User: The target is ClpS, the ATP-dependent Clp protease adapter protein from Candidatus Pelagibacterales.

Target sequence: MNNSFRFETNFNNPILYEVIFLNDQVTTIEFIIRVLKHIFNKEHKHALKLTRKIHEEGYGVVGSYIYEIAGQKELETSLMARDENFPLRVVIKIK

Starting nanobody: QVQLVETGGGLVQAGGSLRLSCAASGNISSINVMGWFRQAPGKQRELVAAISSGGSTAYADSVKGRFTISRDNTKGSVYLQMNSLKPEDTAVYYCAAILSGGYGSDLVYWGRGTQVTVSS

The predicted pose of the binder on its target:
């Protein structure tokens, strides 16, 4: 059973939210790549590029989604990081 | 496909307790996060509590210290113990399962919801 998402039924011009990873000194590159590929559906090459950007610039936008989806991805990522004892911070901002 | 079966809702007086249960069936090996969301009339659906396959938890600030999410690894079940209930906790409570690595709208499954009503 699928749930409908509001942007497909309610608006011609949906409000999008950016999911942003903040760099830190503990979360490993390997973890970030794994999350980008499995939670954010990035191709390996793109995941590497995003990971480098986050490391070099201190943050990076990893995707844009309607509010509910952005929230679900942030929650999943944050709990996965906690499971592995990483302090990765994930924030959501309106695009 | 995942199916979610919720039990435990009802009417309770303020200060009382309820325990919600949610059992997942179907292709449950892909479930990364399970949890509870609630929706009061005229409000947006909000996170109440979530638990990952590794046991990490998250709670809404409004329920910290009063609600506890847990899982039974043997049964594939998730529970929400709700203590010190307040009228503001009145809502329909939905069980949710968030699948890892999916595509599009198939990433989240919802239960049908169970009413929790807290009277003064």
């Amino acid at each position: 059973m699928n749930n409908s998402f509001r942007f497909e039924t309610n608006f011609n011009n949906p409000i999008l939210y950016e999911v942003i990873f903040l760099n830190d000194q503990v979360t490993t590159i390997e973890f970030i790549i794994r999350v980008l590929k499995h939670i954010f559906n990035k191709e390996h090459k793109h995941a590497l590029k995003l990971t480098r950007k986050i490391h070099e610039e201190g943050y990076g936008v990893v995707g844009s989604y309607i509010y509910e989806i952005a929230g679900q991805k942030e929650l999943e990522t944050s709990l996965m990081a906690r499971d592995e004892n990483f302090p990765l911070r994930v924030v959501i901002k309106i695009k | 496909q995942v199916q979610l079966v919720e039990t435990g809702g009802g009417l309770v007086q303020a200060g009382g307790s309820l325990r919600l249960s949610c059992a997942a069936s179907g292709n449950i090996s892909s479930i990364n996060v399970m949890g509870w969301f609630r929706q009061a009339p005229g409000k947006q659906r909000e996170l109440v509590a979530a638990i990952s396959s590794g046991g990490s938890t998250a709670y809404a600030d409004s329920v910290k210290g009063r609600f506890t999410i847990s899982r039974d690894n043997t049964k594939g079940s998730v529970y929400l113990q709700m203590n010190s209930l307040k009228p503001e906790d009145t809502a329909v409570y939905y069980c949710a399962a968030i699948l890892s690595g999916g595509y599009g709208s198939d990433l989240v499954y919802w239960g049908r919801g169970t009413q929790v009503t807290v009277s003064s």

Where does the binder sit?

Reply: On a mostly helical surface, where the target's Leu75 and Leu79 lie among polar residues such as Gln72, Glu74, Glu76 and Asp83. All structures and binding outcomes here are computed predictions, not measurements.

User: Each round changes the baseline, the best binder so far. What about Ser56 to Val in CDR2?

Reply: Ser56 hydrogen-bonds to target Asp83. The change is predicted to diminish binding sharply, and no reliable pose emerges. Valine lacks the hydroxyl that Asp83 probably needs.

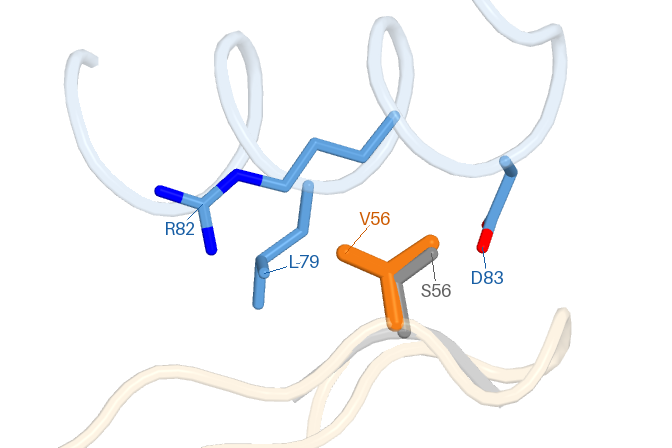
Ser56 to Val, overlaid on the earlier pose, with the old side chain gray, the new orange, and target Leu79, Arg82 and Asp83 blue. Throughout, dashed lines are the polar contacts of just the one model drawn; some don't hold up in repeat predictions, and the text doesn't count them.

User: Ala50 to Glu in CDR2, with Gly101 to Thr in CDR3?

Reply: Ala50 rests on target Leu75, while Gly101 grazes target His38 and Asn41. The pair is predicted to be very harmful, leaving the placement uncertain. A charge against leucine may be costly, though neither change is isolated.

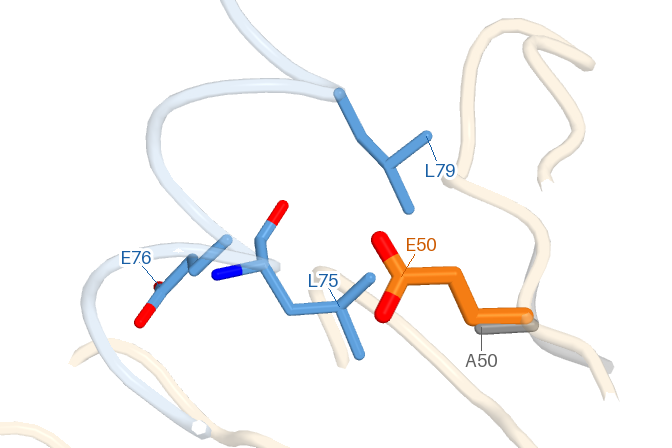
Ala50 to Glu, overlaid on the earlier pose beside target Leu75.

User: Ser53 to Arg and Ala58 to Arg in CDR2, plus Val108 to Leu in CDR3?

Reply: Ser53 has no stable contact, Ala58 brushes target Leu75 and Leu79, and Val108 lies against target Gln72. Together these are expected to enhance affinity greatly, and they become the baseline. In a shifted pose, Arg58 forms a salt bridge with target Glu74 and leans on Leu75, plausibly driving the gain. Leu108 keeps the Gln72 contact, and Arg53 finds no lasting partner.

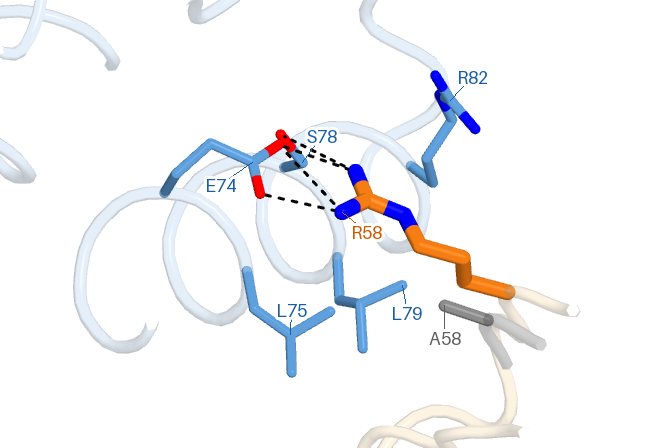
Ala58 to Arg, near target Glu74 and Leu75.

User: Ser56 to Ile with Arg58 to Asp?

Reply: Ser56 now meets target Arg82 as well as Asp83, and Arg58 pairs with Glu74. The result is computed to be highly unfavorable, with no dependable pose. Isoleucine removes the hydroxyl, and aspartate probably repels Glu74.

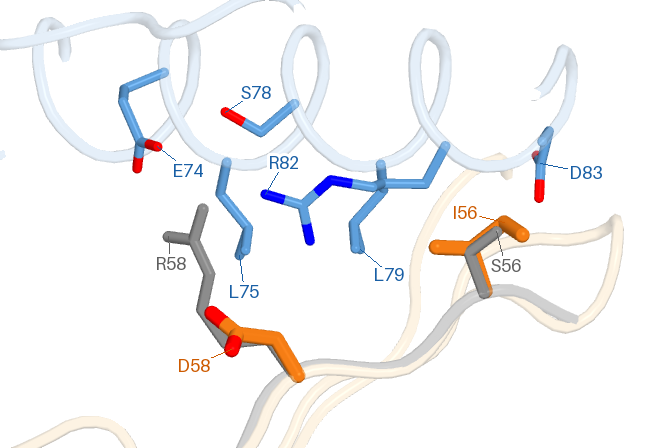
Arg58 to Asp and Ser56 to Ile, overlaid on the earlier pose near target Glu74 and Asp83.

User: Gly54 to Thr in CDR2, with Gly104 to Phe and Asp106 to His in CDR3?

Reply: Gly54 skims target Asp83, and the others lack steady contacts. This set is expected to reduce affinity. Thr54 bonds to Asp83 and His106 reaches target His38, Ile39 and Gln72, but the pose moves. Binder Ser52 and Ser56 lose their packing against target Leu79 and Arg82, which may outweigh those additions.

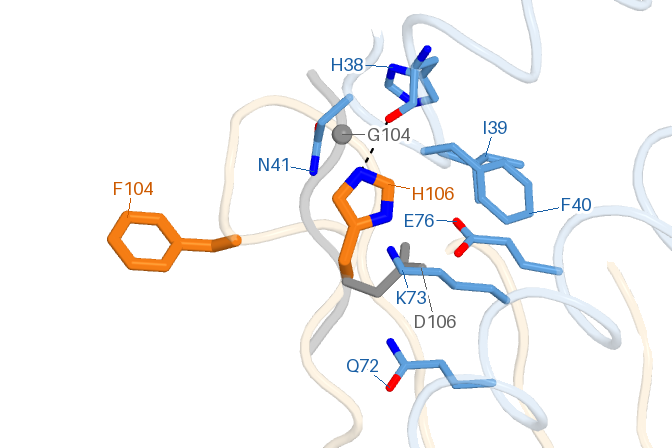
Asp106 to His and Gly104 to Phe, with target His38, Ile39 and Gln72.

User: Ser56 to Arg alone?

Reply: Serine bonds to both the side chain and backbone of target Asp83. Replacing it is predicted to be severely damaging. Arginine lies against Asp83 and bonds to target Asn85 and the Arg82 backbone, apparently a poor trade for the Asp83 hydrogen bonds.

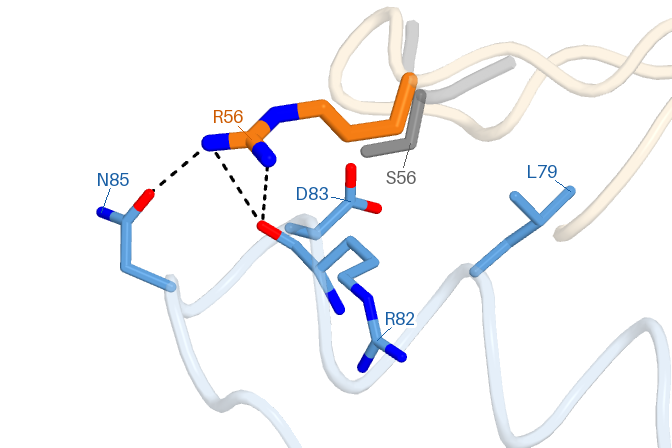
Ser56 to Arg, near target Arg82, Asp83 and Asn85.

User: Ser56 to Ala, Arg58 to Val and Gly104 to Leu?

Reply: The first two hold target Asp83 and Glu74, while Gly104 has no regular partner. The combination is predicted to diminish binding. Ala56 retains the backbone bond to Asp83, and Val58 settles on target Leu79. Losing the hydroxyl and salt bridge is the likely cost.

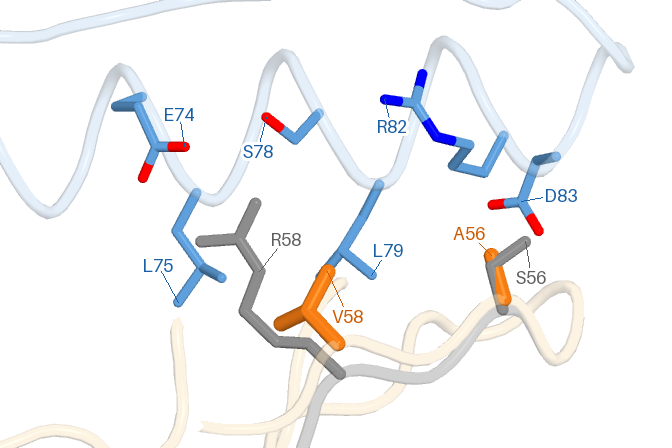
Ser56 to Ala and Arg58 to Val, with target Glu74, Leu79 and Asp83.

User: Arg58 to Val with Tyr109 to Trp in CDR3?

Reply: Arg58 engages target Glu74 and Leu75, and Tyr109 touches target Asn2. This is expected to reduce affinity greatly. No trustworthy pose results, so the missing salt bridge is only a suspect.

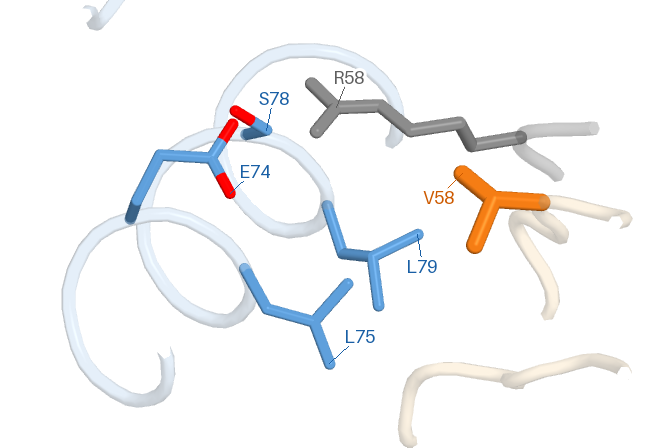
Arg58 to Val, with target Glu74 and Leu75.

User: Ala50 to Leu, Ser52 to Val and Ser56 to Arg, all in CDR2?

Reply: Ala50 and Ser52 cover target Leu75 and Leu79, and both serines bond to Asp83. The trio is predicted to be very damaging, and the binder cannot be placed confidently. Crowding and lost hydroxyls could both contribute.

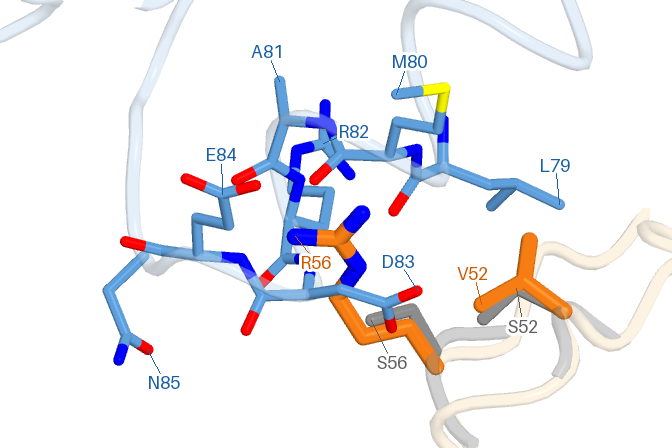
Ser56 to Arg and Ser52 to Val, overlaid on the earlier pose near target Leu79 and Asp83.

User: Gly55 to His in CDR2 and Ser100 to Gly in CDR3?

Reply: They lightly touch target Asp83 and Glu76, respectively. The pair is predicted to be helpful and joins the baseline. The pose shifts, but both contacts remain marginal and do not explain the gain.

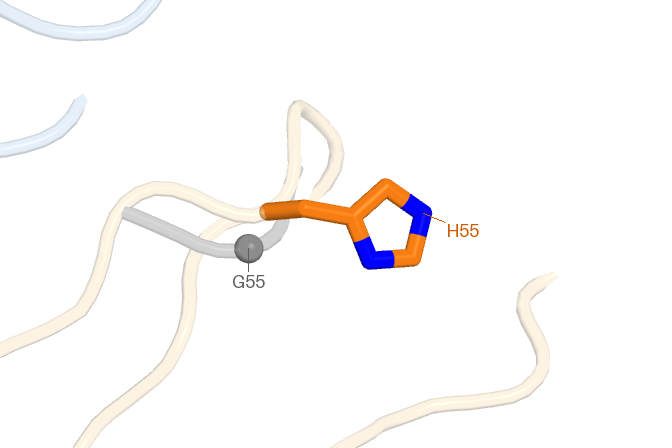
Gly55 to His, with no target residue close enough to draw.

User: Arg58 to Gln?

Reply: Arg58 contacts target Glu74 and Leu75. The swap is computed to be strongly unfavorable. Glutamine preserves the Leu75 packing but loses the salt bridge, suggesting that the positive charge itself matters.

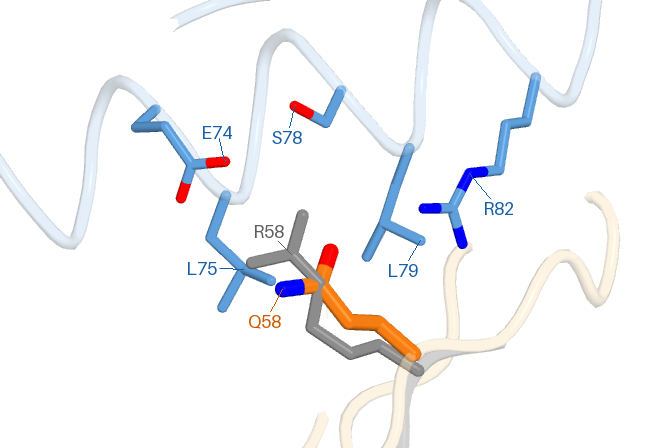
Arg58 to Gln, beside target Glu74 and Leu75.

User: Gly54 to Asn, with Gly101 to Glu and Tyr103 to Thr in CDR3?

Reply: Gly54's backbone now bonds to target Asp83, Gly101 grazes target His38, and Tyr103 rests on target Asn41. These changes are predicted to be harmful. Asn54 bonds to Asp83, but Glu101 and Thr103 make little contact. Binder Ser56 also loses its backbone bond to Asp83 as the pose moves, perhaps part of the cost.

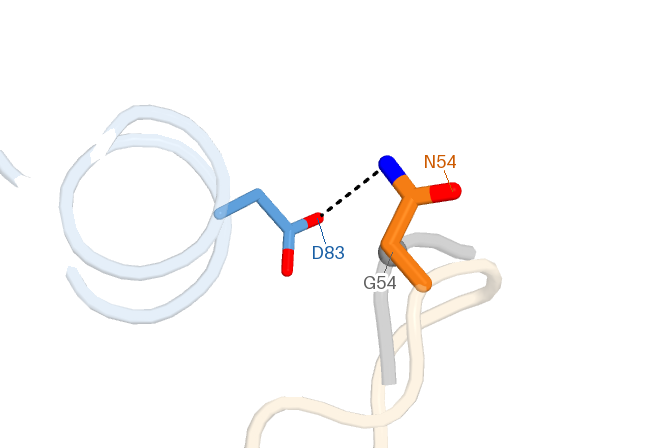
Gly54 to Asn, beside target Asp83.

User: Asn32 to Asp in CDR1?

Reply: Asn32 hydrogen-bonds to target Glu76. The change is expected to reduce affinity steeply, with no credible pose. It replaces a hydrogen-bond donor with a negative charge that Glu76 probably repels.

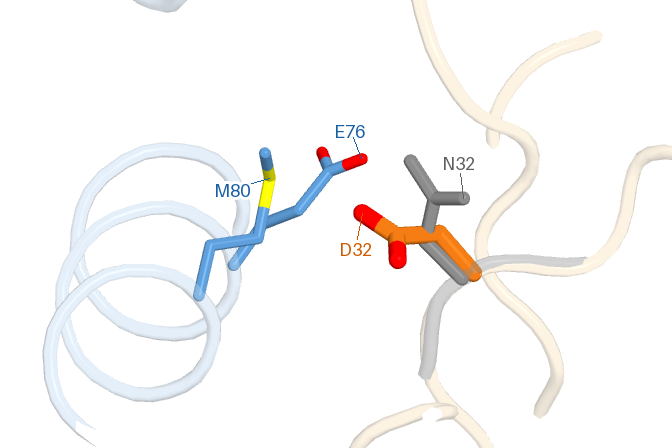
Asn32 to Asp, overlaid on the earlier pose near target Glu76 and Met80.

User: Ile98 to Met in CDR3?

Reply: Ile98 sits against target Gln72. Methionine is predicted to boost binding and enters the baseline. It spans target Gln72, Leu75 and Glu76, probably because its unbranched chain reaches farther. With the pose adjusted, the backbones of binder Gly100 and Leu107 bond to Glu76 and Gln72, respectively.

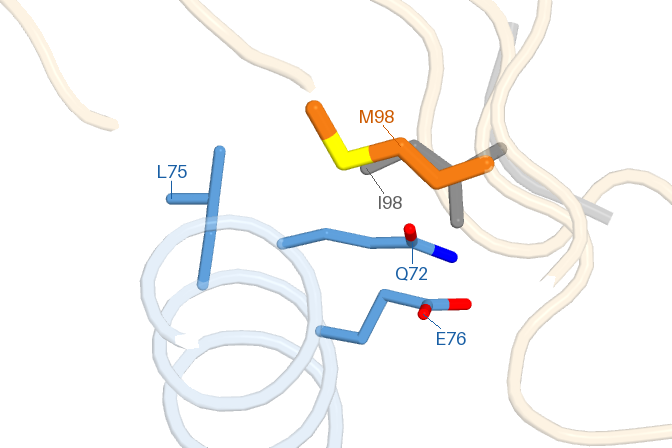
Ile98 to Met, with target Gln72, Leu75 and Glu76.

User: Val33 to Glu in CDR1?

Reply: Val33 nestles against target Glu76 and Leu79. Glutamate is predicted to be highly damaging, and the pose is unresolved. An acid likely suits neither the acidic neighbor nor the nonpolar one.

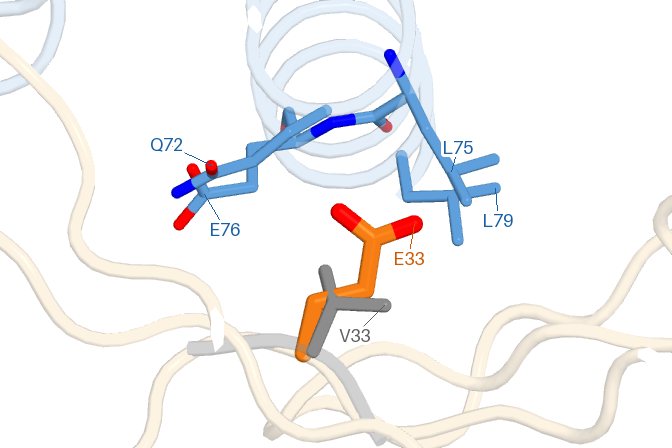
Val33 to Glu, overlaid on the earlier pose near target Glu76 and Leu79.

User: Ser52 to Gly, Gly54 to Lys and Arg58 to Leu?

Reply: The first two bond to target Asp83, and Arg58 pairs with target Glu74. This round is computed to be very unfavorable. Lys54 keeps its backbone bond, but Gly52 and Leu58 scarcely reach the target. The lost salt bridge and serine contacts probably account for it.

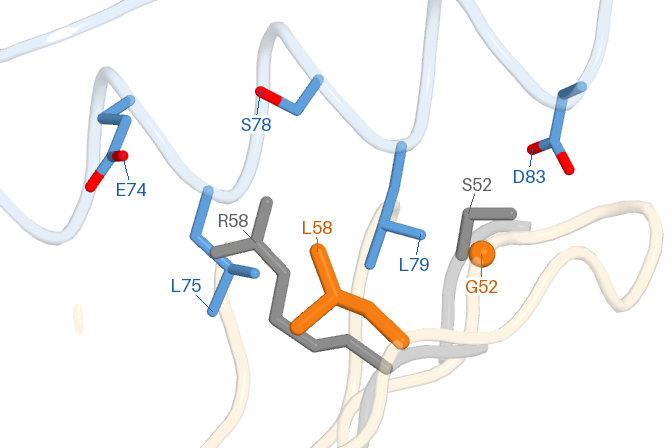
Arg58 to Leu and Ser52 to Gly, with target Glu74, Leu79 and Asp83.

User: Ser56 to Gly with Leu108 to Asp?

Reply: Ser56 grips target Asp83, while Leu108 now only brushes target Glu68 and Gln72. The pair is predicted to diminish binding greatly. Gly56 gives up the hydrogen bonds, Asp108 lands near the like charge of target Glu76, and binder Asp106 loses a salt bridge to target Lys73. Any of these could contribute.

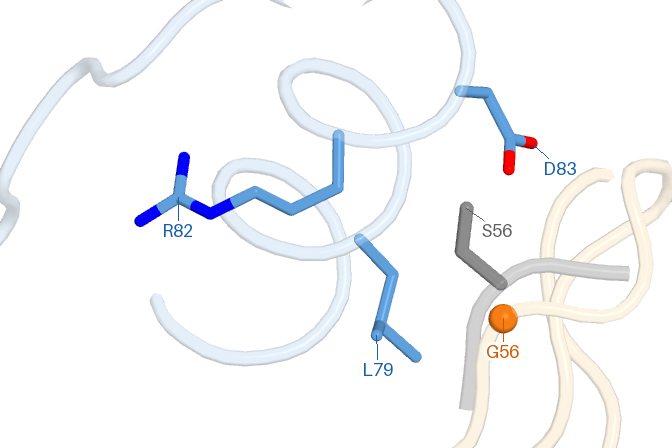
Ser56 to Gly, near target Leu79, Arg82 and Asp83.

User: Asn32 to Leu, Gly100 to Tyr and Gly104 to Leu?

Reply: Asn32 and the Gly100 backbone bond to target Glu76, and Gly104 skims target Asn41. The set is expected to reduce affinity. Tyr100 bonds to target His38, which apparently does not repay the lost Glu76 bonds.

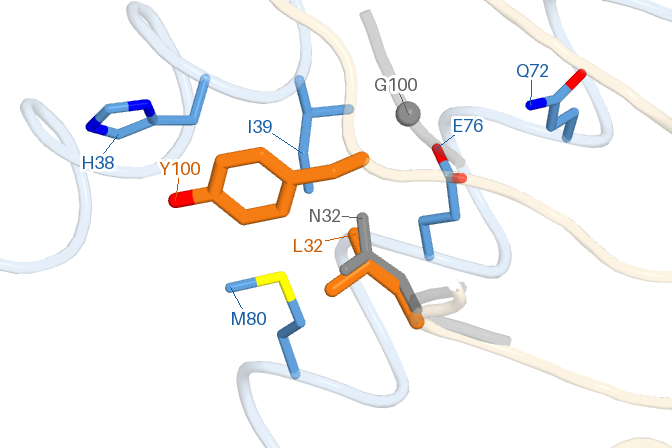
Gly100 to Tyr and Asn32 to Leu, with target His38 and Glu76.

User: Val33 to Lys with Arg53 to Leu?

Reply: Val33 contacts target Glu76 and Leu79, while Arg53 hardly reaches target Asp83. Together they are predicted to be very harmful, with no reliable placement. Since glutamate also fares badly, position 33 may need a compact nonpolar residue, although lysine is not tested alone.

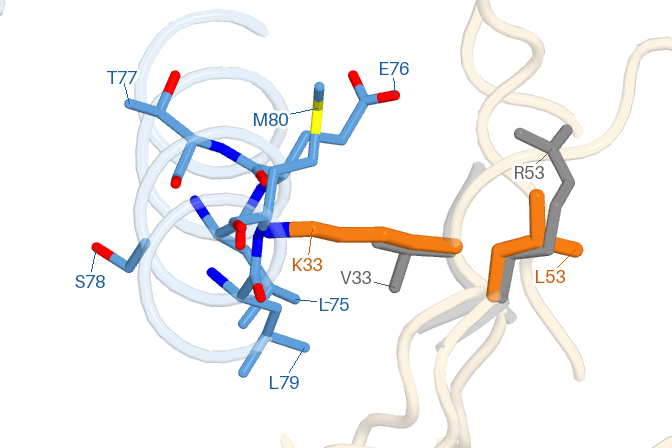
Val33 to Lys and Arg53 to Leu, overlaid on the earlier pose with target Glu76 and Leu79.

User: Which design comes out best?

Reply: The one carrying Ser53 to Arg, Gly55 to His, Ala58 to Arg, Ile98 to Met, Ser100 to Gly and Val108 to Leu. Together these are expected to enhance affinity greatly over the start, and the modelled interface is confident.

Final sequence: QVQLVETGGGLVQAGGSLRLSCAASGNISSINVMGWFRQAPGKQRELVAAISRGHSTRYADSVKGRFTISRDNTKGSVYLQMNSLKPEDTAVYYCAAMLGGGYGSDLLYWGRGTQVTVSS

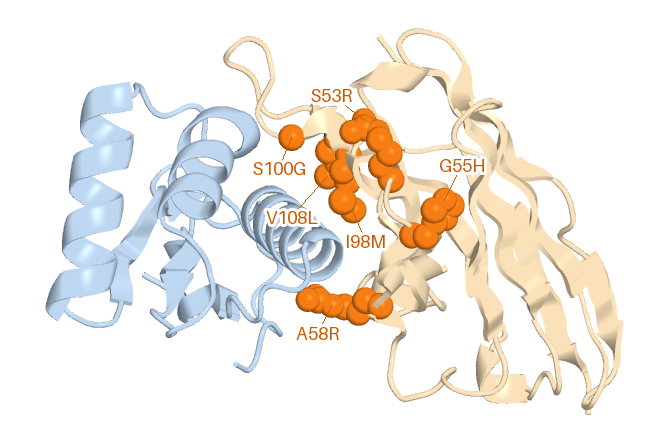
The final complex, with the target pale blue, the binder pale orange and the changed side chains as orange spheres.

User: What does this target want from a binder?

Reply: The predictions favor serine at binder position 56 to hydrogen-bond with target Asp83, arginine at 58 to pair with target Glu74, and a neutral donor, asparagine, at 32 for target Glu76. They also favor flexible methionine at 98, across target Gln72, Leu75 and Glu76. The binder's compact Val33, Ala50 and Ser52 cover the target's leucines, though evidence for the latter two comes only from combined changes.

They disfavor acids near target Glu74 or Glu76, charge at binder position 33, and giving up the Ser56 hydroxyl or Arg58 salt bridge, even in exchange for new contacts.